# Editing a helical minibinder against a corrinoid adenosyltransferase

The target was a corrinoid adenosyltransferase from Bacillota, or possibly one domain of it. Enzymes of this family attach an adenosyl group to the cobalt of vitamin B12 and related molecules. The binding site was a largely helical surface, bordered by loops, with both nonpolar and charged side chains.

Target sequence: MKITTKTGDQGSTDVRNQRLEKDHPLIGTLGLIDEVMASFIYAQANYPEKLDEFKDRVQELVLMSAIVAGYKTIDAFKQELITNLETTIDAVQHLDLDWYYPFNDVYRATLNVLRTQVRKMERSIIATFKETTDYPIIRIYVNRLSDYIFALMNKV

Starting binder sequence: SNSEMVRILRSAISVLESLLEEAERRLSSLSSSSSSSSSENLREKIEWFREMIEEFEEFLEEYQ

The two are predicted to dock like this:
């Protein structure tokens, strides 16, 4: 059965197909989470001593993916995941942070590409939450995640 | 599409398997004389990774 969710002929849609109605935007968002995980791993593999903590970020993203897909309840997504990002963000708050186009600096350029991909993923998550369950703690986490990467670009 | 979802799910399982192997290596290197809270934290992570792998494998079956 075909699912048409935005037209006003809602009565032709089988209730069992509600999951299928969300599959298209959900698949897109899960794909972007996968892309962002790949970019965290790419950065970590190139800079393993500086970016070992990215293994923890990937674990957090896998958990987020499970919640978005409906396998885990939101209770599994603890506030400490946000607090851990904020520790890194706060460590650079004393600096005047105004530069972020790192020509000739492959480390910071790699982080900057990741930051933009995280922001693309954030937009997809927000759009998906308009069609499914809205999880404010995940919206906060992904918002902090791009700030966390920017903070890393500004560390020694 | 179903084939894209299969690729995404297999990628997540592969990532979890890599994290699990790392945690298992760390636990093994702590040895029996290292005790209690570090080992307990690693065992909890290992169990979490195993549960997540199982959950993703179940979801994968819906798309195959």
């Amino acid at each position: 059965m075909k699912i048409t969710t935005k037209t006003g002929d809602q009565g032709s849609t089988d209730v069992r197909n509600q999951r299928l109605e969300k599959d298209h935007p959900l698949i897109g968002t899960l794909g972007l989470i996968d892309e962002v995980m790949a970019s965290f791993i790419y950065a970590q593999a190139n800079y393993p001593e500086k970016l070992d903590e990215f293994k923890d970020r990937v674990q957090e993203l896998v958990l987020m993916s499970a919640i978005v897909a409906g396998y885990k309840t939101i209770d599994a997504f603890k506030q400490e995941l946000i607090t851990n990002l904020e520790t890194t963000i706060d460590a650079v708050q004393h600096l005047d942070l105004d530069w972020y186009y790192p020509f000739n600096d492959v480390y910071r350029a790699t982080l900057n590409v990741l930051r933009t991909q995280v922001r693309k993923m954030e937009r997809s998550i927000i759009a998906t939450f308009k069609e499914t369950t809205d999880y404010p703690i995940i919206r906060i986490y992904v918002n902090r995640l791009s700030d966390y990467i920017f903070a890393l670009m500004n560390k020694v | 599409s179903n084939s894209e979802m299969v690729r995404i799910l297999r990628s997540a399982i592969s990532v979890l398997e890599s994290l699990l192997e790392e945690a298992e290596r760390r636990l093994s290197s702590l040895s029996s004389s290292s005790s209690s809270s570090s080992s307990e934290n690693l065992r909890e992570k290992i169990e979490w990774f195993r549960e997540m792998i199982e959950e993703f494998e179940e979801f994968l079956e819906e798309y195959q």

The binder had 64 residues and met the target with two helices. Each variant was made from the running best and compared with it, and every edited position belongs to the binder. All structures and binding changes here came from computational prediction, and none was measured.

## M52V and E62Q

In helix 2, M52 rested against target V62, A66 and K72, while E62 only grazed target R19. Changing them to valine and glutamine made the design rank far worse.

The model could not place this variant reliably. A short, branched valine may have lacked methionine's reach, but the two edits were not separated. The starting design remained the running best.

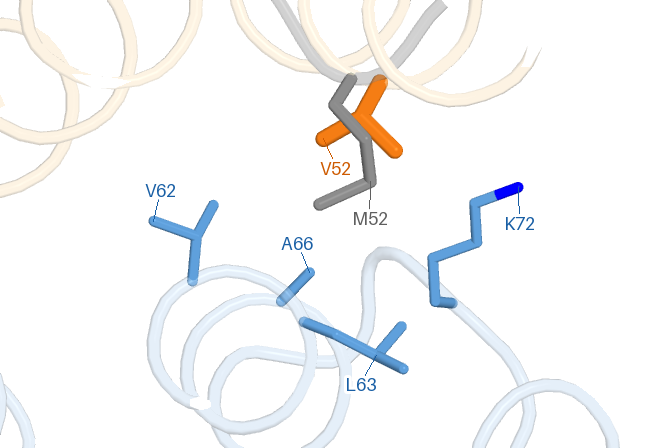
M52V near target V62, L63, A66 and K72, with the old side chain gray, the new one orange and target residues blue. In every panel, a dashed line is a polar contact in that particular model; the text counts only contacts that most of the models share.

## E4K

E4, early in helix 1, made only faint contact with target I27. Reversing its charge left the ranking about the same.

The lysine lay against I27, presumably using its hydrocarbon stem, but that brought no evident benefit and E4 stayed.

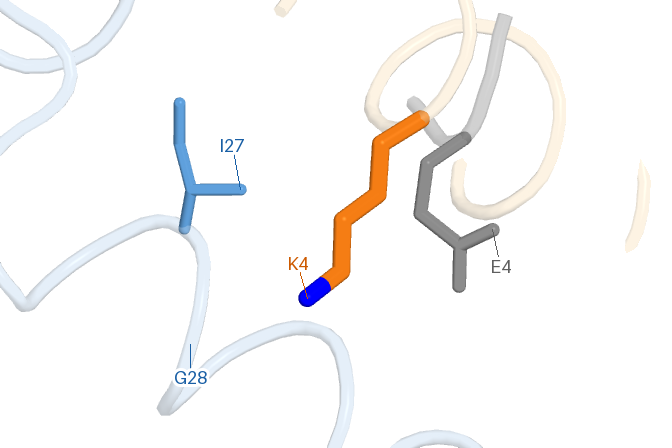
E4K beside target I27 and G28.

## I8Y

I8 in helix 1 sat against target L30 and G31. With tyrosine there, the modelled interaction got much stronger.

The binder settled into a shifted position. Y8 contacted target L30, S65, A69 and Y71, and hydrogen bonded to S65 and to the backbone of S65 and A66. Binder M5 and L9 also gained contact with target Y71, and binder V15 with target M37. Tyrosine probably suited this spot because its ring could cover nonpolar surface while its hydroxyl reached polar partners, which isoleucine cannot do. This became the running best.

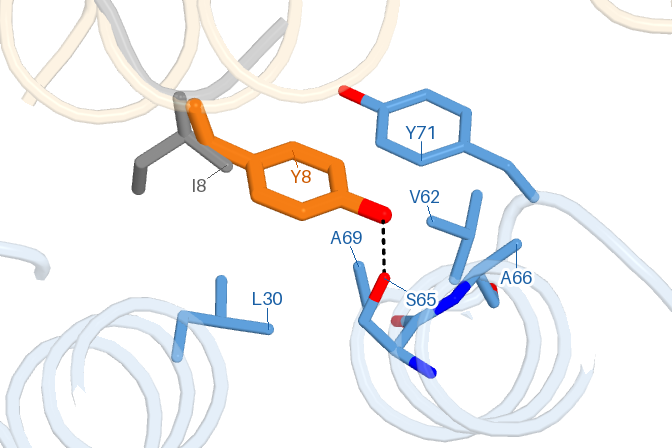
I8Y among target L30, S65, A66, A69 and Y71, with the old binder laid onto the new pose.

## E4W and L16W

E4 now lay against target K22 and I27, and L16, midway along helix 1, against target V62. Putting tryptophan at both positions was predicted to weaken binding greatly.

No trustworthy arrangement of the complex emerged, and both edits were dropped. A large indole could have crowded the interface, most plausibly at 16, since position 4 had already accepted a different side chain.

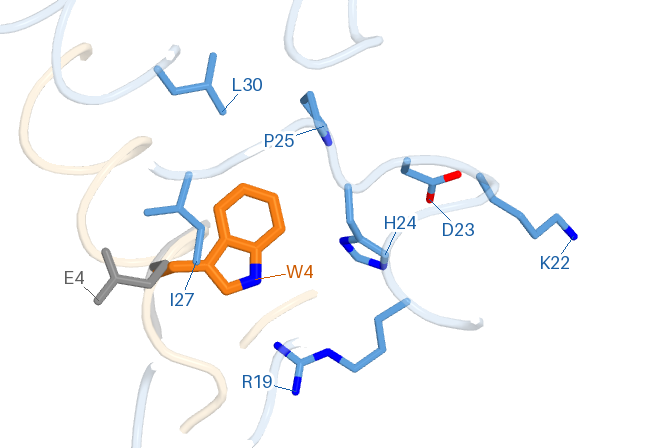
E4W near target R19, K22, I27 and L30.

## K45E

K45 in helix 2 formed a salt bridge with target D56. The glutamate variant ranked far lower.

E45 found no lasting partner and the binder moved, losing both the salt bridge from its R26 to target D52 and the hydrogen bond from its Y63 to target Y71. Swapping an attraction to D56 for a repulsion likely disturbed the whole fit. K45 was kept.

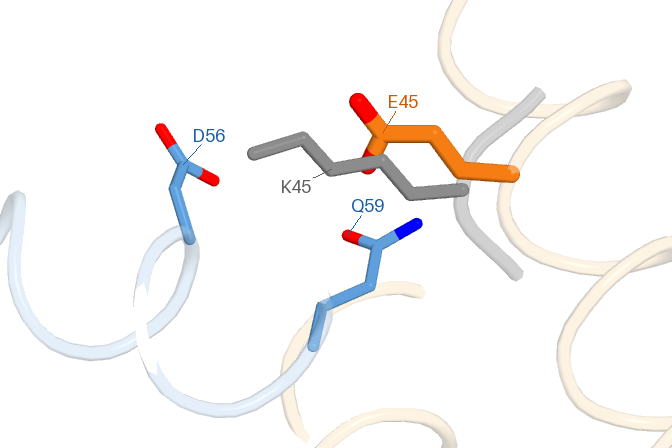
K45E beside target D56 and Q59.

## F59I

F59, late in helix 2, leaned on target Y71. Isoleucine made little difference to predicted binding.

I59 still touched Y71, suggesting that this contact did not require an aromatic ring. The edit was not carried forward.

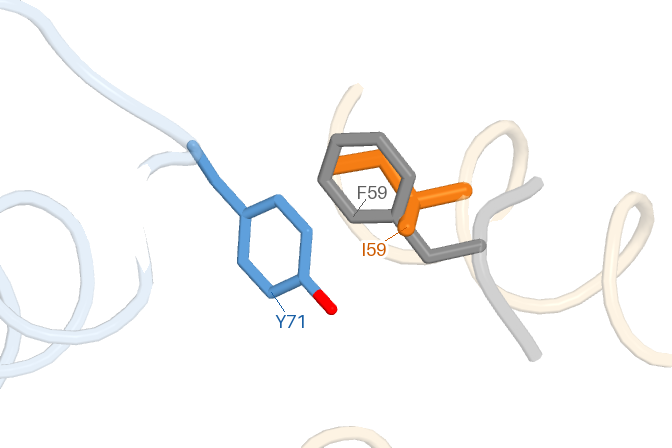
F59I next to target Y71.

## S11M

S11 in helix 1 hydrogen bonded to target D34. With methionine in its place, the modelled interaction was essentially unchanged.

M11 lay against target D34 and M37, while binder V15 lost contact with target V62. The added nonpolar contact may just have offset the losses, which included the hydrogen bond. Serine stayed.

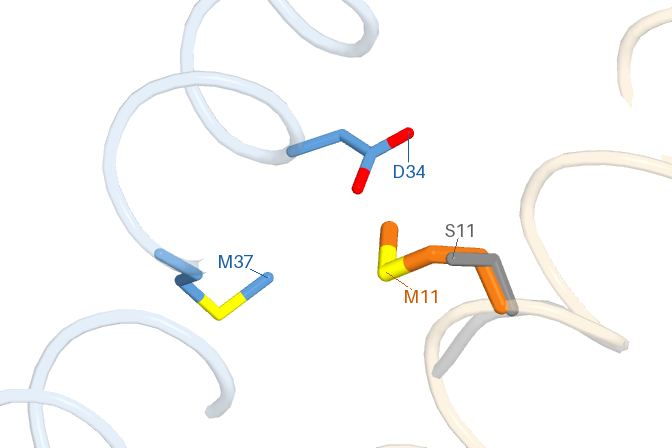
S11M with target D34 and M37.

## E4D

This edit shortened E4, which touched target K22 and I27, by one carbon. The variant ranked about level with the running best and was set aside.

D4 retained only the I27 contact, so touching K22 apparently contributed little.

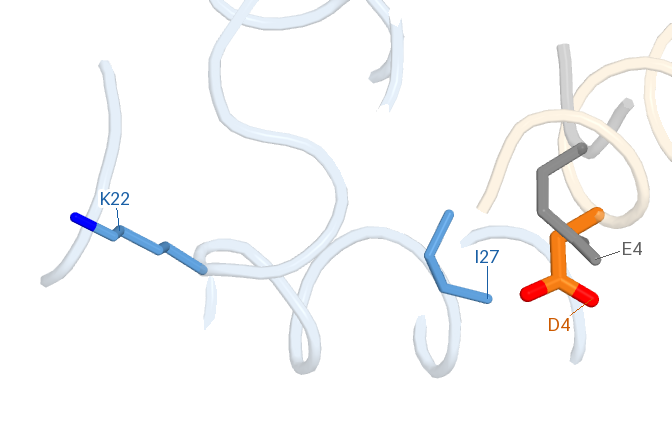
E4D near target K22 and I27.

## R26K and E55Q

R26 in helix 1 formed a salt bridge with target D52, though it also sat near the like charge of target K55. E55 in helix 2 paired with target K72. Lysine at 26 and glutamine at 55 together were predicted to impair binding severely.

Both salt bridges faded to slight contacts. Binder V15 and L19 lost target M37 and V58 respectively, although binder M5 gained target I27. Lysine keeps the charge but lacks arginine's reach and broad hydrogen-bonding head, and glutamine is uncharged. The lost bridges were the likely cause, in unknown proportions, and neither edit was kept.

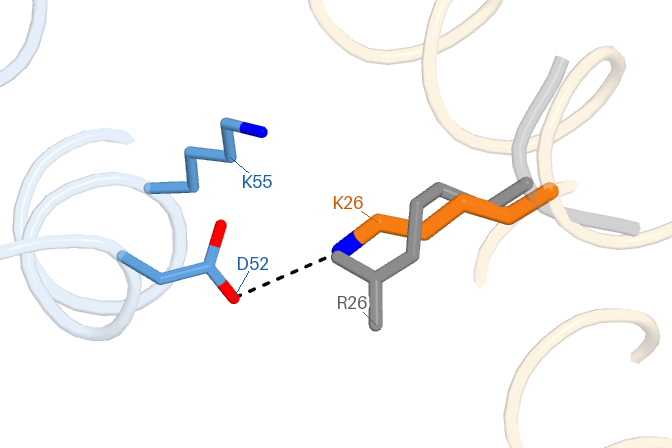
R26K beside target D52 and K55.

## L19I

L19 in helix 1 nestled against target K55, V58 and Q59. Changing it to its isomer, isoleucine, made the design rank far worse.

The model no longer found a dependable binding mode. With size and hydrophobicity nearly identical, shape was the probable issue: isoleucine branches closer to the backbone and is also less favorable in a helix. Leucine stayed.

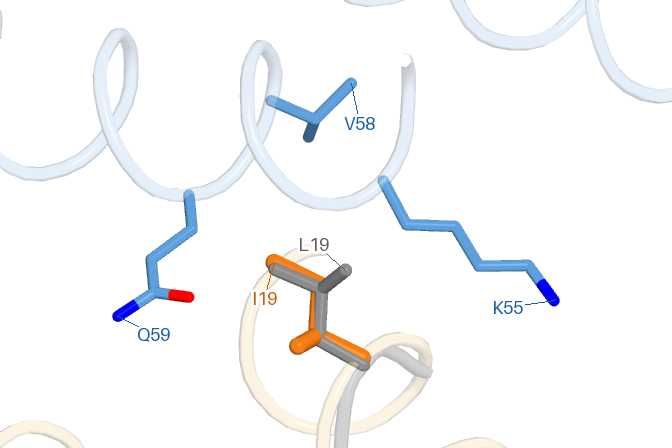
L19I near target K55, V58 and Q59, with the variant laid onto the earlier design's pose.

## M5I and L19F

M5 in helix 1 touched target L30 and Y71, and L19 still met target K55, V58 and Q59. With isoleucine at 5 and phenylalanine at 19, the modelled interaction got much weaker.

The binder's placement was again uncertain, and the variant was discarded. This fit the idea that position 19 needed leucine's shape, though M5I could also have been responsible.

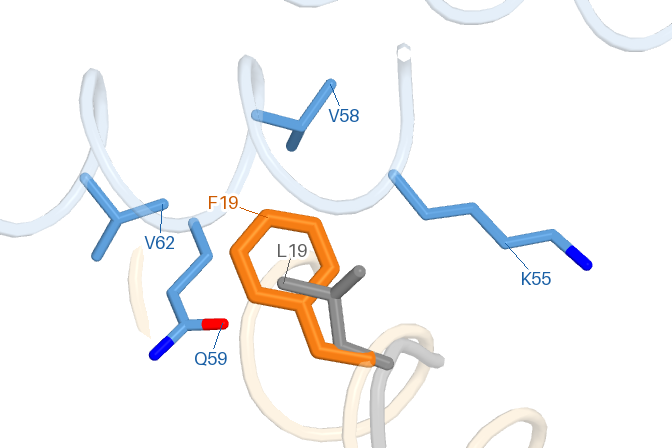
L19F near target K55, V58, Q59 and V62, with the variant laid onto the earlier design's pose.

## S3P, S11R and A12Q

Of these helix 1 residues, S3 and A12 had no consistent target contact, while S11 hydrogen bonded to target D34. The three edits together were predicted to strengthen binding.

P3 met target R19, R11 lay along target D34 and formed a salt bridge with it, and Q12 brushed target M37, V62 and S65. Binder N2 gained a hydrogen bond to the backbone of target Q18, and binder F56 reached target V62, while binder V15 and L19 lost target M37 and V58. The new charge pair is an appealing explanation, but no edit was isolated. All three entered the running best.

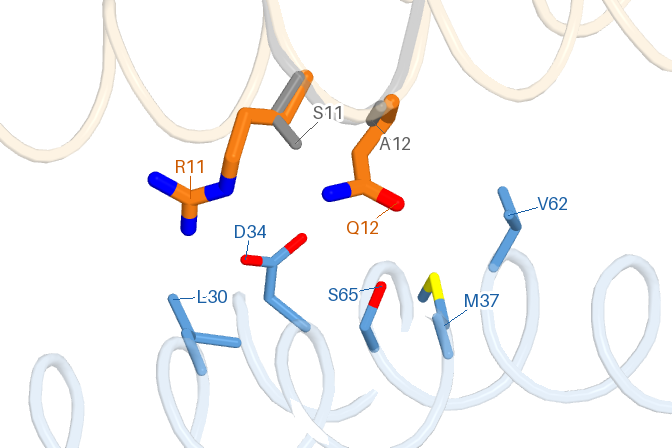
S11R and A12Q with target L30, D34, M37, V62 and S65.

## F59Y and Y63N

Near the end of helix 2, F59 touched target R16 and Y71, and Y63 hydrogen bonded to Y71 and the backbone of R16. Tyrosine at 59 with asparagine at 63 hardly moved the ranking.

Y59 stayed against Y71 and added a hydrogen bond to its backbone, whereas N63 only skimmed that residue. Gains and losses may have cancelled, and the running best stood.

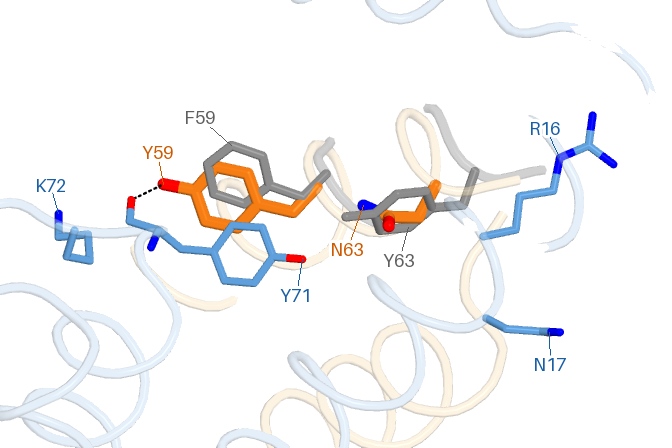
F59Y and Y63N near target R16, N17, Y71 and K72.

## S1R and L16F

S1, at the binder's N-terminal tip, lightly touched target R19, and L16 sat against target V62. Arginine at 1 and phenylalanine at 16 sent the design far lower in the ranking.

The complex could not be modelled with confidence, and neither edit was kept. Both aromatic replacements of L16 had now fared badly, suggesting limited room beside V62. Each came with another edit, however, and here R1 might have been repelled by target R19.

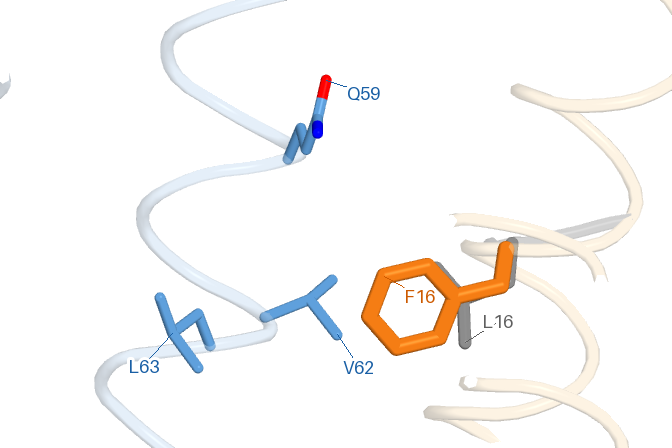
L16F near target Q59, V62 and L63, with the variant laid onto the earlier design's pose.

## E22D and Y63E

E22 in helix 1 lay against target K55 and formed a salt bridge with it. Y63 hydrogen bonded to target Y71 and the backbone of target R16. With aspartate at 22 and glutamate at 63, the modelled interaction got stronger.

D22 preserved both interactions with K55, and E63 kept only the hydrogen bond to Y71. The contacts do not explain the gain, although a shorter acid at 22 or extra negative charge near the target's basic loops might have helped. Both edits were carried forward.

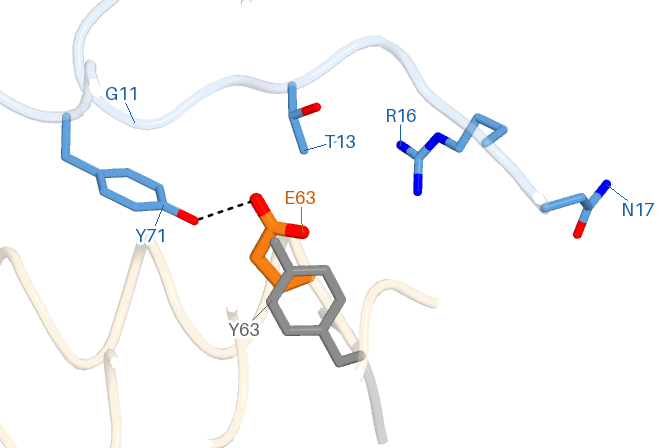
Y63E near target T13, R16, N17 and Y71.

## E55D and E62R

E55 formed its salt bridge with target K72, and E62 grazed target R16. Aspartate at 55 and arginine at 62 left predicted binding about where it was.

D55 kept the bridge and lay against K72, R62 had no persistent partner, and binder M52 gained contact with target L63. Charge seemed to matter more than length at 55, while 62 appeared peripheral. The running best did not change.

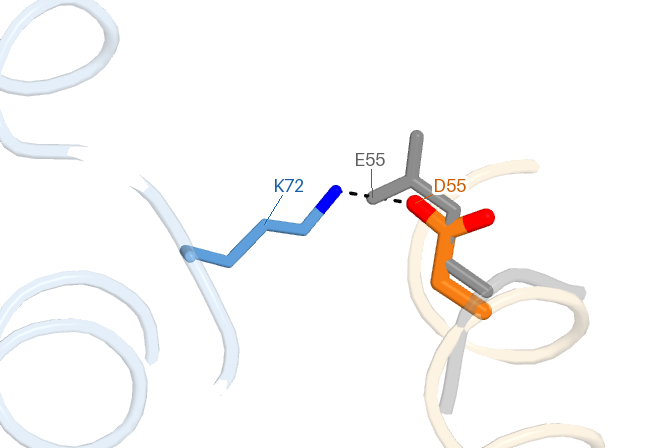
E55D beside target K72.

## R26Y, M52K and F56I

R26 paired with target D52, close to target K55. In helix 2, M52 by now only brushed target L63 and K72, and F56 covered target V62 and A66. This triple variant ranked far worse.

The model gave no credible placement. The edits removed a charge pair, put a positive charge near target K72 and shrank a hydrophobic contact, any of which could have hurt. None was kept.

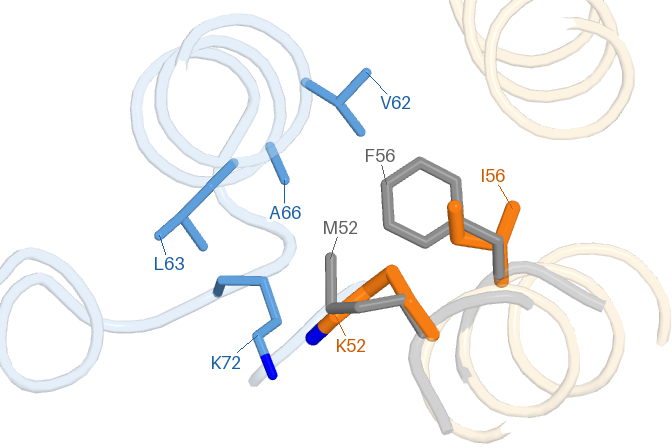
M52K and F56I near target V62, L63, A66 and K72, with the variant laid onto the earlier design's pose.

## E4L

E4 still touched target K22 and I27. Leucine there was predicted neither to improve nor to impair binding appreciably.

L4 contacted I27 alone, as lysine and aspartate had. The position seemed largely indifferent to charge and polarity, and glutamate stayed.

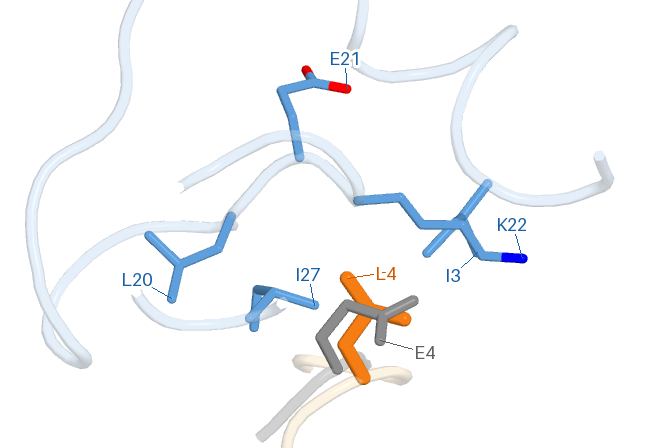
E4L near target L20, K22 and I27.

## E55D and F59W

E55 paired with target K72, and F59 rested on target Y71. Combining aspartate at 55 with tryptophan at 59 produced a similar ranking.

D55 again held the salt bridge, and W59 spanned Y71 and K72. Binder M52 gained target L63, but binder F56 lost target A66. The larger ring seemed to redistribute contacts without a net benefit, and the edits were not adopted.

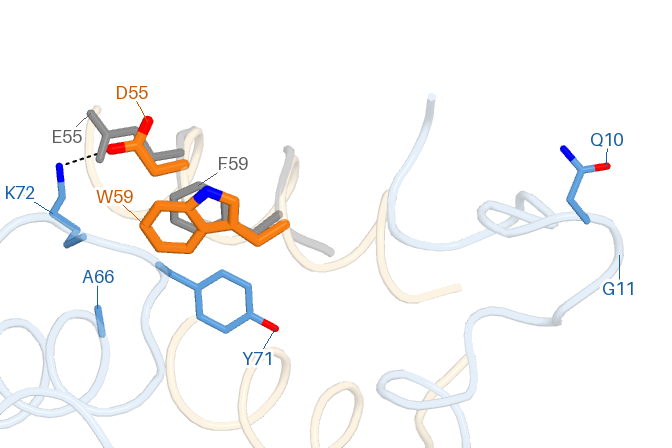
F59W and E55D near target A66, Y71 and K72.

## What this target wants from a binder

The best design overall carried S3P, I8Y, S11R, A12Q, E22D and Y63E. It ranked far better than the start, and its interface was predicted with confidence.

Final binder sequence: SNPEMVRYLRRQISVLESLLEDAERRLSSLSSSSSSSSSENLREKIEWFREMIEEFEEFLEEEQ

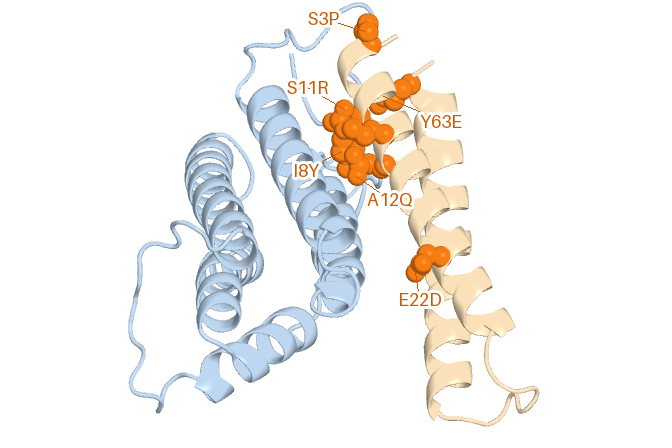
The whole final complex, with the target pale blue, the binder pale orange and side chains that differ from the start as orange spheres.

Most clearly, the predictions favored tyrosine at binder position 8, combining contact with target L30, A69 and Y71 and hydrogen bonds at target S65 and A66. Binder M5 and L9 added nonpolar contact with Y71.

Along the target helix bearing Q59, V62, L63 and A66, they favored close-fitting hydrophobic residues. Leucine was preferred at binder 19 and probably at 16, with V15, W48, F49 and F56 completing the patch. Binder W48 and F49 were never varied, and both replacements of binder M52 came in combinations that ranked far worse.

Around that patch, the predictions favored complementary charges: binder K45 with target D56, binder R26 with target D52, binder R11 with target D34, and acids at binder 22 and 55 facing target K55 and K72. Only K45 was tested alone. Binder E63 supplied a hydrogen bond to target Y71.

The changes to avoid, by these predictions, were an acid at binder 45 and isoleucine at 19 and, less certainly, aromatic rings at 16 or 19 and disruption of the salt bridges at 26 and 55. Binder positions 4 and 59 accepted several side chains but offered no predicted gain.